# Designing an antibody Fv against an ATP-cone domain

The target is an ATP-cone domain-containing protein from Candidatus Naiadarchaeales.

Target sequence: MNVLKRDRSTEAFSSSKLIRGCKRAGCTSTVAKIVAARVRKRAYNRISTSKIRKLAIATIRMYDSRSAKAFAGHKRH

Starting Fv, with VH and VL each numbered sequentially: VH: EVQLLESGGGLVQPGGSLRLSCAASGFTFKDYAMAWVRQAPGKGLEWVSLLLNVPDSAYYADSVKGRFTISRDNSKNTLFLQMNRLRVEDTAVYFCVRIRVGESSSFNLWGRGTLVTVSS VL: DIQMTQSPSTLSASVGDRVTMTCRASQTVNRYLAWYQQKPGKAPKLLIYQADKLESGIPSRFSGSGSGTEFTLTISSLQPDDVATYYCQQELFDDTFGLGTKVEIK

The two are predicted to dock like this:
């Protein structure tokens, strides 16, 4: 499954990249793994990075609202 | 009452197999991430395996990867640990653990433990 | 890989003493540290989560402090019931426990 980036290029979906982003925002390892798994399940081919980010924020908020705010403030690519 | 009850421990020879079970009661089992933690006699605590409450999401310590398989049956409120190719260093009390998931992923409910002894 | 170092390994004190033990992480774990009590022959019990939050049902003589790499568990007035081994656990990386501090009454 490929992800459509803001510059119109594509890359493969990366659970590891999302997990690292969640941990950087302050999620525990367990929460980061849950978030990545749930976002991957909702993803589709050519899903935008903007949509992935929105899905990630919404999912993190279910478990840790502080980390969701921190993730939302993270610099986008 | 909220509790976890492990079973299936015992004495086994090196290279043997055991299957541990953990019966959960008093809470909505399917909604929780679960773990196994072990403690060798006279030693500290060692995380063994984690099973998330989402499909295909099992994690293992390097010391058991490829030999142990964690699984669950949500219809029976039961967590499992299949242990294959057992080694003497796997000798420990094995605890079933429920993980509180949120701003903290703390181990807030522990079973009583079941003893696994690997000896020839 | 993150290493958790607890000190001292053994601590002897009198009933009523203020007892302090430490947990050091090799990398910052922010506030994601828990403390557990384990009495001989029993399962561990959660005392403190998020470095300083007391778990429901735990006596108020227990408190935690710290953030980043250095954390402290304090028992304000040691009781005989507090004879146990205390473990710290970080939750930011793949869960890692310290080796424990054994508390004894002298």

All structures and binding outcomes here come from a prediction model's assessment of each interface, not from measurement.

## Variant 1

Problem: The template, meaning the best design so far, is initially the starting Fv. What does VH Y59→K in CDR-H2 do?

Solution: It is predicted to diminish binding. Tyrosine rests against target K33, whereas the variant cannot be placed reliably. Lysine probably removes a useful flat surface and brings positive charges together. The template stays.

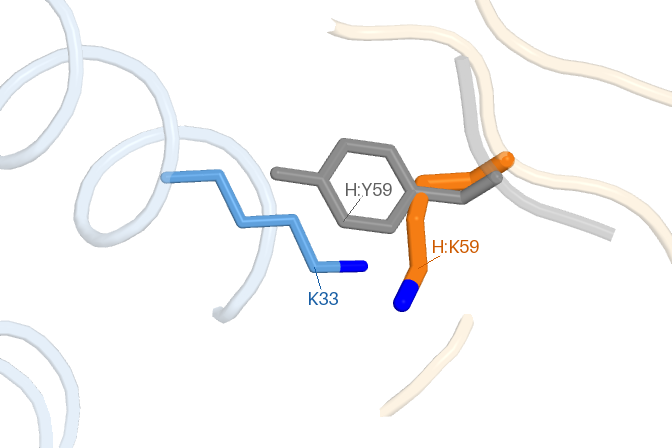
VH Y59→K near target K33, with the old side chain gray, the new one orange and target residues blue. In every panel, a dashed line is a polar contact in that particular model; only those that persist from model to model count as bonds in the text.

## Variant 2

Problem: How does VL F93→S in CDR-L3 fare?

Solution: It ranks about level and is not adopted. Phenylalanine only grazes target S29, and serine grazes K23 and S29, so the ring apparently contributes little.

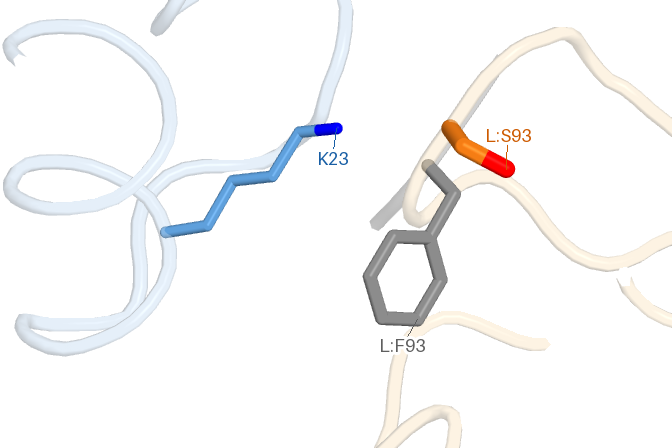
VL F93→S near target K23, with the old binder overlaid on the new pose.

## Variant 3

Problem: What follows from VH G102→K in CDR-H3?

Solution: Predicted binding is essentially unchanged. Glycine skims target T28, V31, Y63 and D64; lysine skims M62 and Y63. VL R31 no longer sits near the like-charged target R66, but without evident benefit. The template remains.

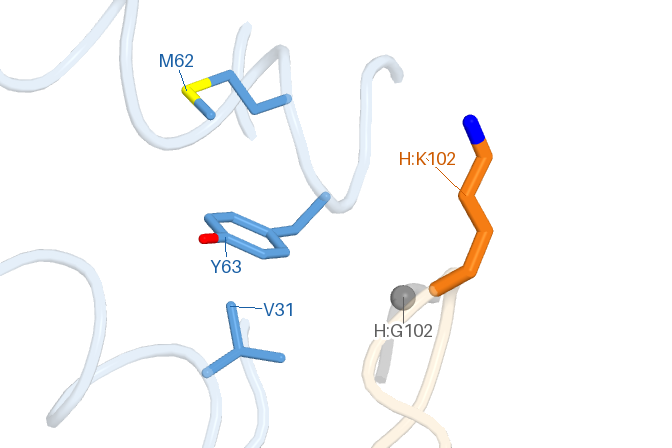
VH G102→K with target V31, M62 and Y63.

## Variant 4

Problem: What happens with VL R31→H in CDR-L1 and VL D94→S in CDR-L3?

Solution: The pair is predicted to destabilize the complex and is dropped. In the template, VL R31 lies near target R66 and VL D94 forms a salt bridge with target K33. The variant's pose is uncertain. Losing the bridge plausibly outweighs any relief of repulsion, though neither change is tested alone.

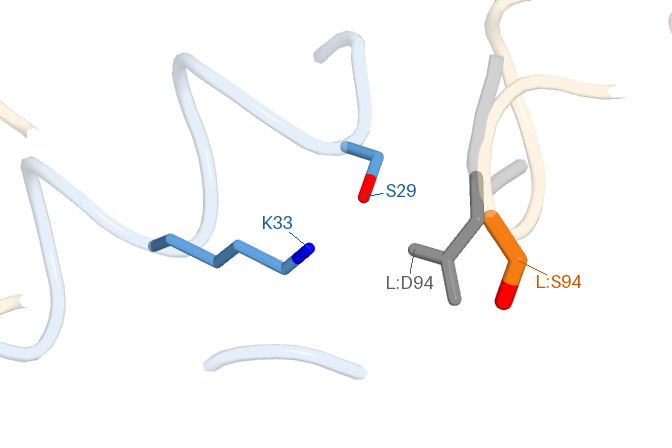
VL D94→S with target S29 and K33.

## Variant 5

Problem: How do VH S104→T in CDR-H3 and VL L92→K in CDR-L3 compare with the template?

Solution: The ranking hardly moves, and neither is kept. Either residue at VH 104 just reaches target T28. Leucine at VL 92 brushes target K23 and C27 through S29, while lysine brushes K23 and S29. Such marginal contacts seem to leave little at stake.

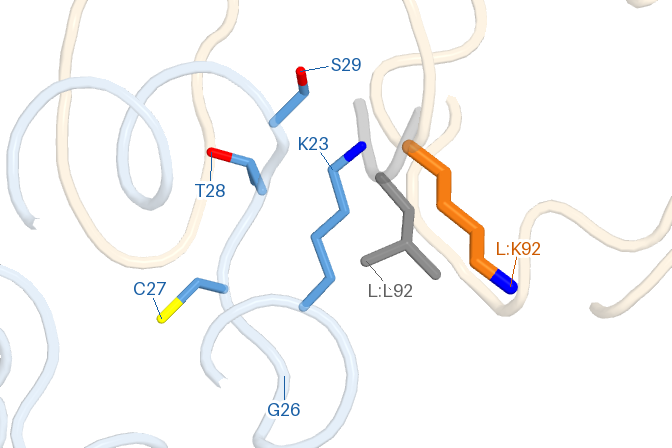
VL L92→K beside target K23 and G26 through S29.

## Variant 6

Problem: What comes of combining VH N53→V in CDR-H2 with VL L92→D?

Solution: This variant ranks lower and is discarded. The original residues lightly touch the target, VH N53 at R38 and VL L92 around K23 and S29. With no dependable pose for the variant, these faint contacts do not explain the loss.

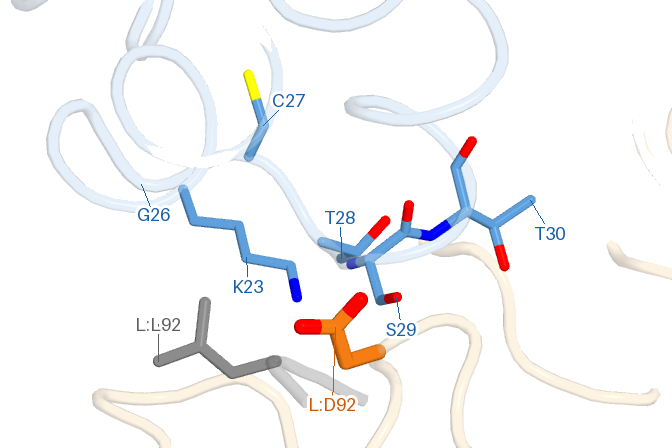
VL L92→D near target K23 and G26 through T30, with the variant overlaid on the earlier pose.

## Variant 7

Problem: What is the effect of VL N30→L and Y32→R in CDR-L1, together with VL F93→S?

Solution: The combination is predicted to boost binding and becomes the template. Arginine retains tyrosine's hydrogen bond to the target G26 backbone and its contact with T28, while adding a salt bridge to D64. Leucine grazes target K23, R24 and G26, where asparagine had no consistent contact. VL S93 remains peripheral, and VL R31 is no longer near target R66. The bridge is an attractive explanation, but its contribution is not isolated.

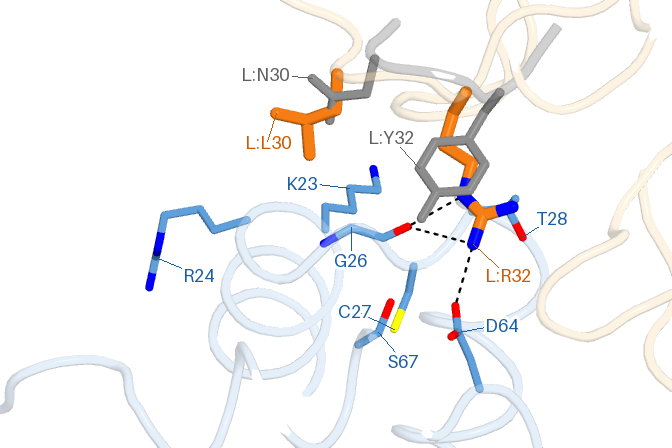
VL Y32→R and N30→L with target residues including K23, G26, T28 and D64.

## Variant 8

Problem: How does the template respond to VL E91→S in CDR-L3?

Solution: The change is predicted to stabilize the complex and is carried forward. Both residues lie against target T28 and bond backbone to backbone with S29, while VH S105 loses its hydrogen bond to T28. No new contact explains the gain. Perhaps a small, neutral side chain is easier to bury here than glutamate.

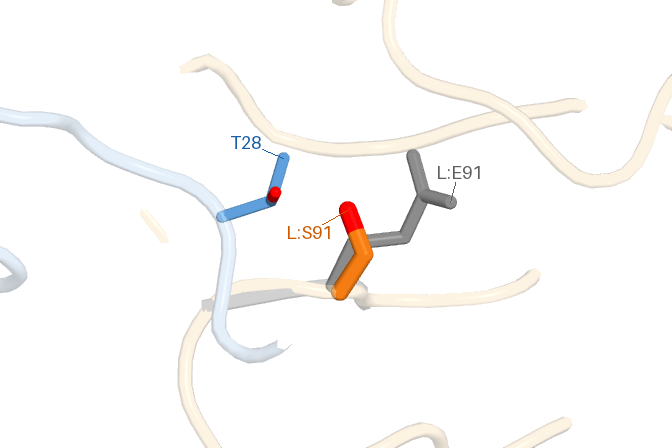
VL E91→S beside target T28.

## Variant 9

Problem: What does VH A33→G in CDR-H1 do?

Solution: It ranks far lower, so alanine stays. Its methyl group only skims target T30, yet the glycine variant has no trustworthy pose. That contact hardly explains so large a drop; glycine may loosen the loop or leave a cavity.

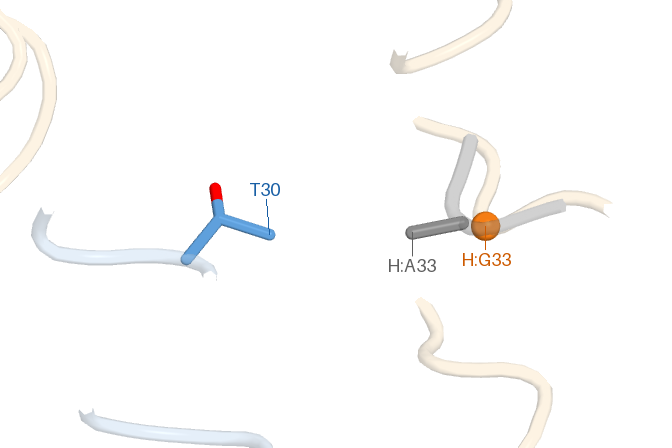
VH A33→G near target T30.

## Variant 10

Problem: How do VH S57→Y in CDR-H2, VH S105→V in CDR-H3 and VL L92→G fare together?

Solution: They are predicted to diminish binding and are set aside. Tyrosine presses on target A37 more than serine did, and valine preserves contact with T28. However, glycine gives up leucine's packing against target K23, and VH I99 loses target T30. These losses may outweigh the added contact.

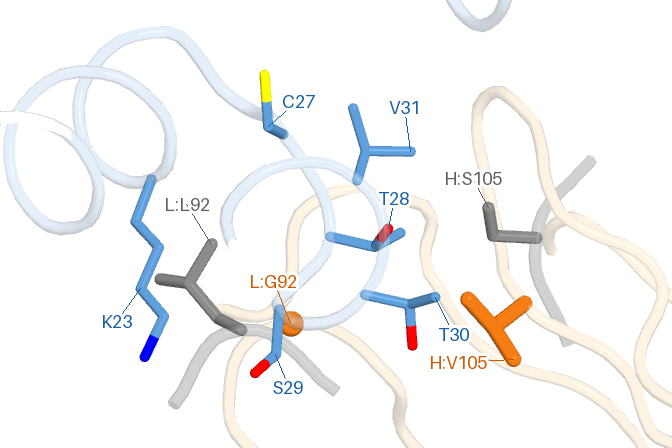
VL L92→G and VH S105→V with target K23 and C27 through V31.

## Variant 11

Problem: What results from VL R32→Y with VL S91→Y?

Solution: A less stable complex is predicted, and the template stands. Tyrosine at VL 32 keeps the bond to target G26 but cannot form the D64 salt bridge. VL Y91 still meets target T28, although the backbone bond with S29 passes to VL L92, which loses target K23. VH L50 and I99 also lose target T30. Both the missing charge and crowding by the rings could contribute.

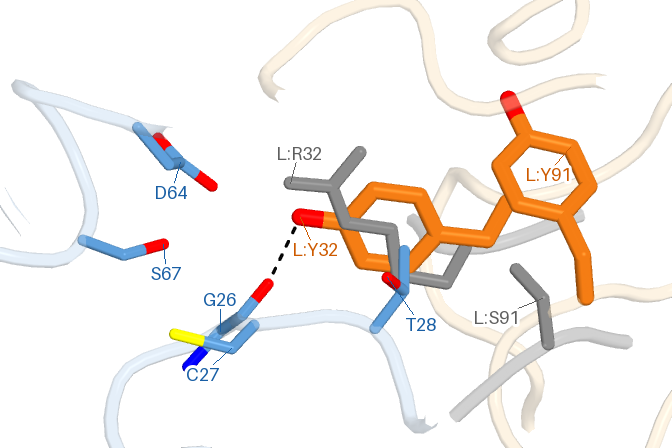
VL R32→Y and S91→Y with target G26, C27, T28, D64 and S67.

## Variant 12

Problem: What happens when CDR-H2 takes VH L52→K and P55→S?

Solution: Predicted binding falls sharply, and both are dropped. Leucine nestles against target K33 and I34, while proline has no persistent contact. The variant cannot be positioned with confidence. Lysine likely suits this nonpolar contact poorly, and removing proline may also relax the loop.

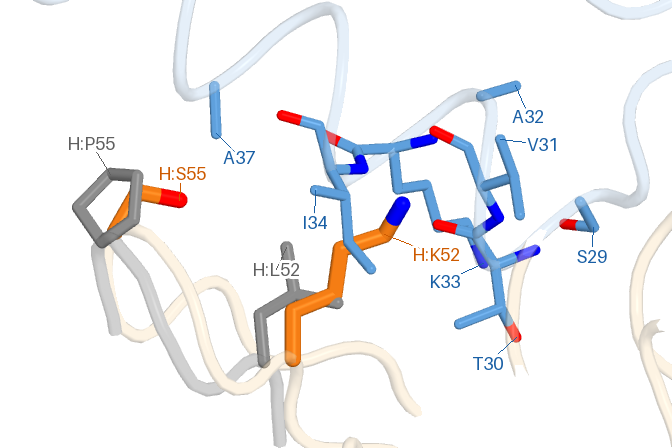
VH L52→K and P55→S near target S29 through I34 and A37, with the variant overlaid on the earlier pose.

## Variant 13

Problem: What happens when CDR-H2 takes VH N53→D and V54→Y?

Solution: The pair ranks higher and becomes the template. Asparagine merely brushed target I34, whereas aspartate forms a salt bridge with R38. Valine lay against target R38; tyrosine bonds to it through its own backbone and rests on K41. VL L92 also gains target G26. An acid and a ring plausibly complement this basic helix, though their effects are not separated.

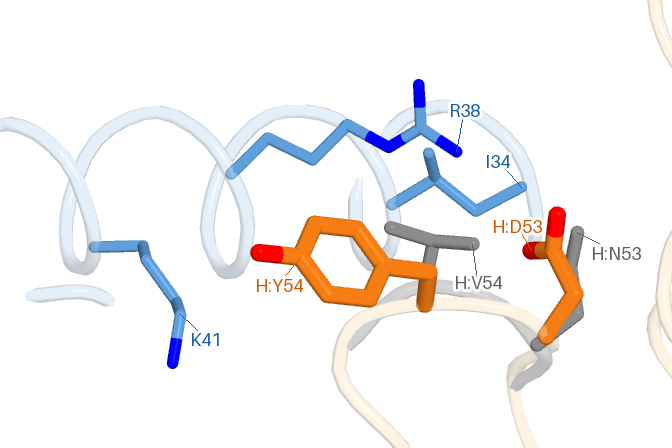
VH V54→Y and N53→D with target I34, R38 and K41.

## Variant 14

Problem: How does a variant with VH L52→D, VL L30→I and VL S93→D rank?

Solution: It ranks much lower and is not kept. VH D52 trades leucine's packing against target K33 and I34 for a salt bridge with R38. VL D93 goes from serine's slight contacts to a bridge with target K23, while VL I30 loses leucine's light touch. The pose shifts, creating some contacts but breaking those of VH D53 and Y54 with target R38 and VH P55 with A37. New salt bridges apparently cannot compensate for the disrupted fit.

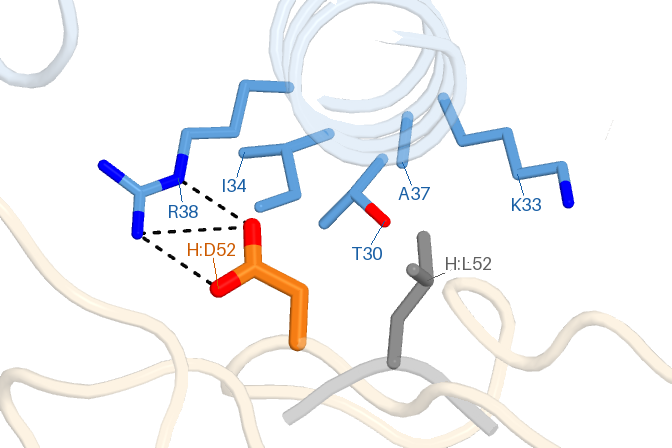
VH L52→D with target T30, K33, I34, A37 and R38.

## Variant 15

Problem: What do VH D53→P, E103→G and S105→D do together?

Solution: They are predicted to destabilize the complex, leaving the template in place. Proline forfeits the salt bridge to target R38. Glycine escapes glutamate's like-charge encounter with target D64 but loses hydrogen bonds to Y63 and S65. VH D105 exchanges serine's contact with target T28 for a hydrogen bond to T30, and neighboring contacts rearrange. The lost polar interactions probably dominate.

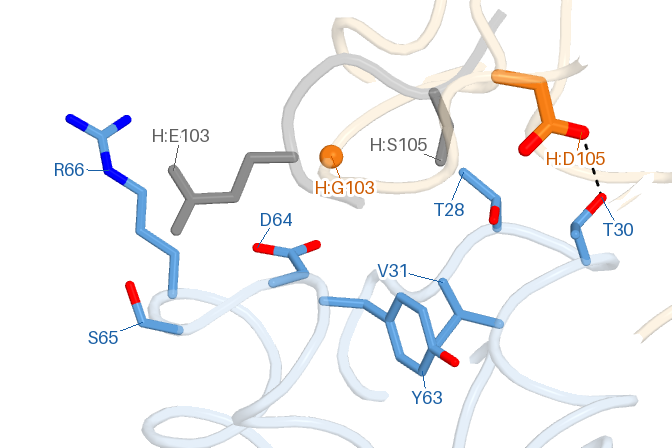
VH E103→G and S105→D with target residues including T28, T30, Y63, D64 and S65.

## Variant 16

Problem: What follows from VH Y54→G with VL L30→I and R32→H?

Solution: The set is predicted to diminish binding greatly and is discarded. Glycine loses tyrosine's contacts with target R38 and K41, and VH P55 comes away from A37 and R38. Histidine keeps the contacts with target G26 and T28 but lacks the D64 bridge. Isoleucine sits closer against target G26, and some hydrogen bonds appear elsewhere. Weakening both flanks of the interface may explain the large drop.

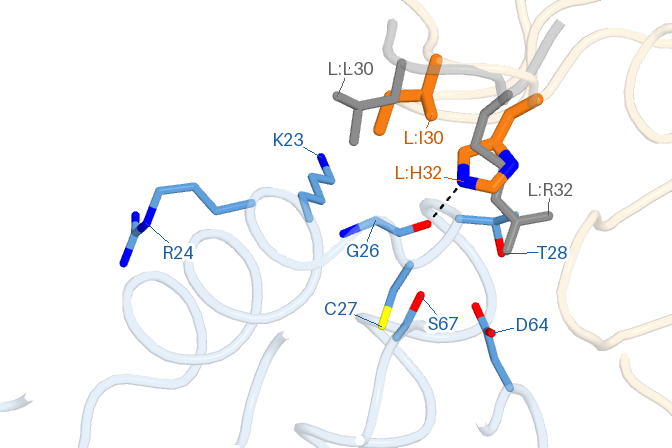
VL R32→H and L30→I with target residues including G26, T28, D64 and S67.

## Variant 17

Problem: How do VH S57→V and G102→K affect the template?

Solution: Together they are predicted to boost binding, and both are kept. Valine settles against target A37, which serine only grazed. Lysine, like glycine, touches lightly around target Y63. VH V101 replaces VH L50 and I99 against target T30, VH S105 regains its bond to T28, and VL L30 meets G26. The like-charge contact between VH E103 and target D64 disappears. Valine's nonpolar fit is a plausible cause, but lysine, neutral on an earlier template, may help here.

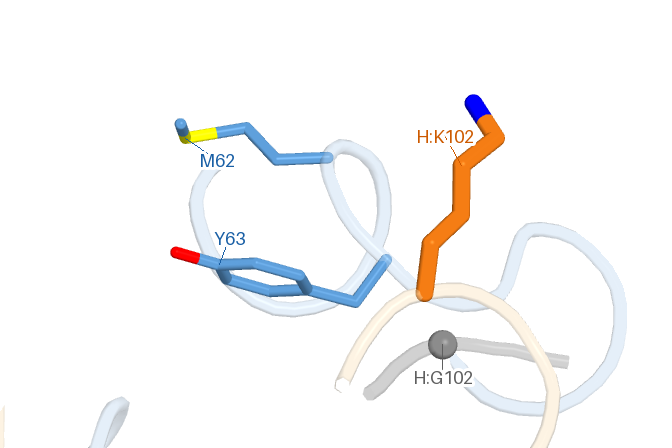
VH G102→K with target M62 and Y63.

## What this target wants

Variant 17 is the best overall, ranking far higher than the start with a confidently predicted interface. It carries VH N53→D, V54→Y, S57→V and G102→K, plus VL N30→L, Y32→R, E91→S and F93→S.

Final design: VH: EVQLLESGGGLVQPGGSLRLSCAASGFTFKDYAMAWVRQAPGKGLEWVSLLLDYPDVAYYADSVKGRFTISRDNSKNTLFLQMNRLRVEDTAVYFCVRIRVKESSSFNLWGRGTLVTVSS VL: DIQMTQSPSTLSASVGDRVTMTCRASQTVLRRLAWYQQKPGKAPKLLIYQADKLESGIPSRFSGSGSGTEFTLTISSLQPDDVATYYCQQSLSDDTFGLGTKVEIK

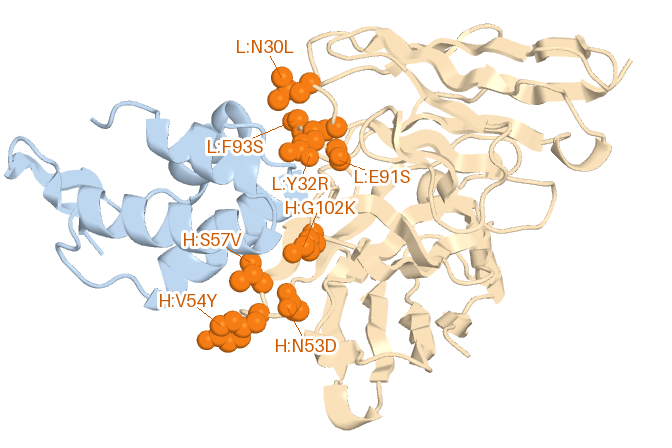
The final complex, with the target pale blue, the binder pale orange and side chains differing from the start as orange spheres.

Along the target helix containing K33 through K41, the predictions favor nonpolar packing with well-placed acids. VH L52 covers K33 and I34, VH Y59 lies against K33, and VH P55 and V57 meet A37. VH D53, beside the aromatic VH Y54, pairs with R38, and VL D94 pairs with K33.

Around the target's loops, they favor arginine at VL 32 for G26 and D64, and small polar residues at VL 91 and VH 105 beside T28. VH V101 supplies nonpolar contact with target T30, I34 and Y63, while VH E103 bonds with Y63 through the backbone.

The predictions argue against glycine at VH 33 and lysine at VH 59. More tentatively, because these changes come in groups, they disfavor charge at VH 52, a bulky ring at VL 91, and removing the salt bridges at VH 53, VL 32 or VL 94.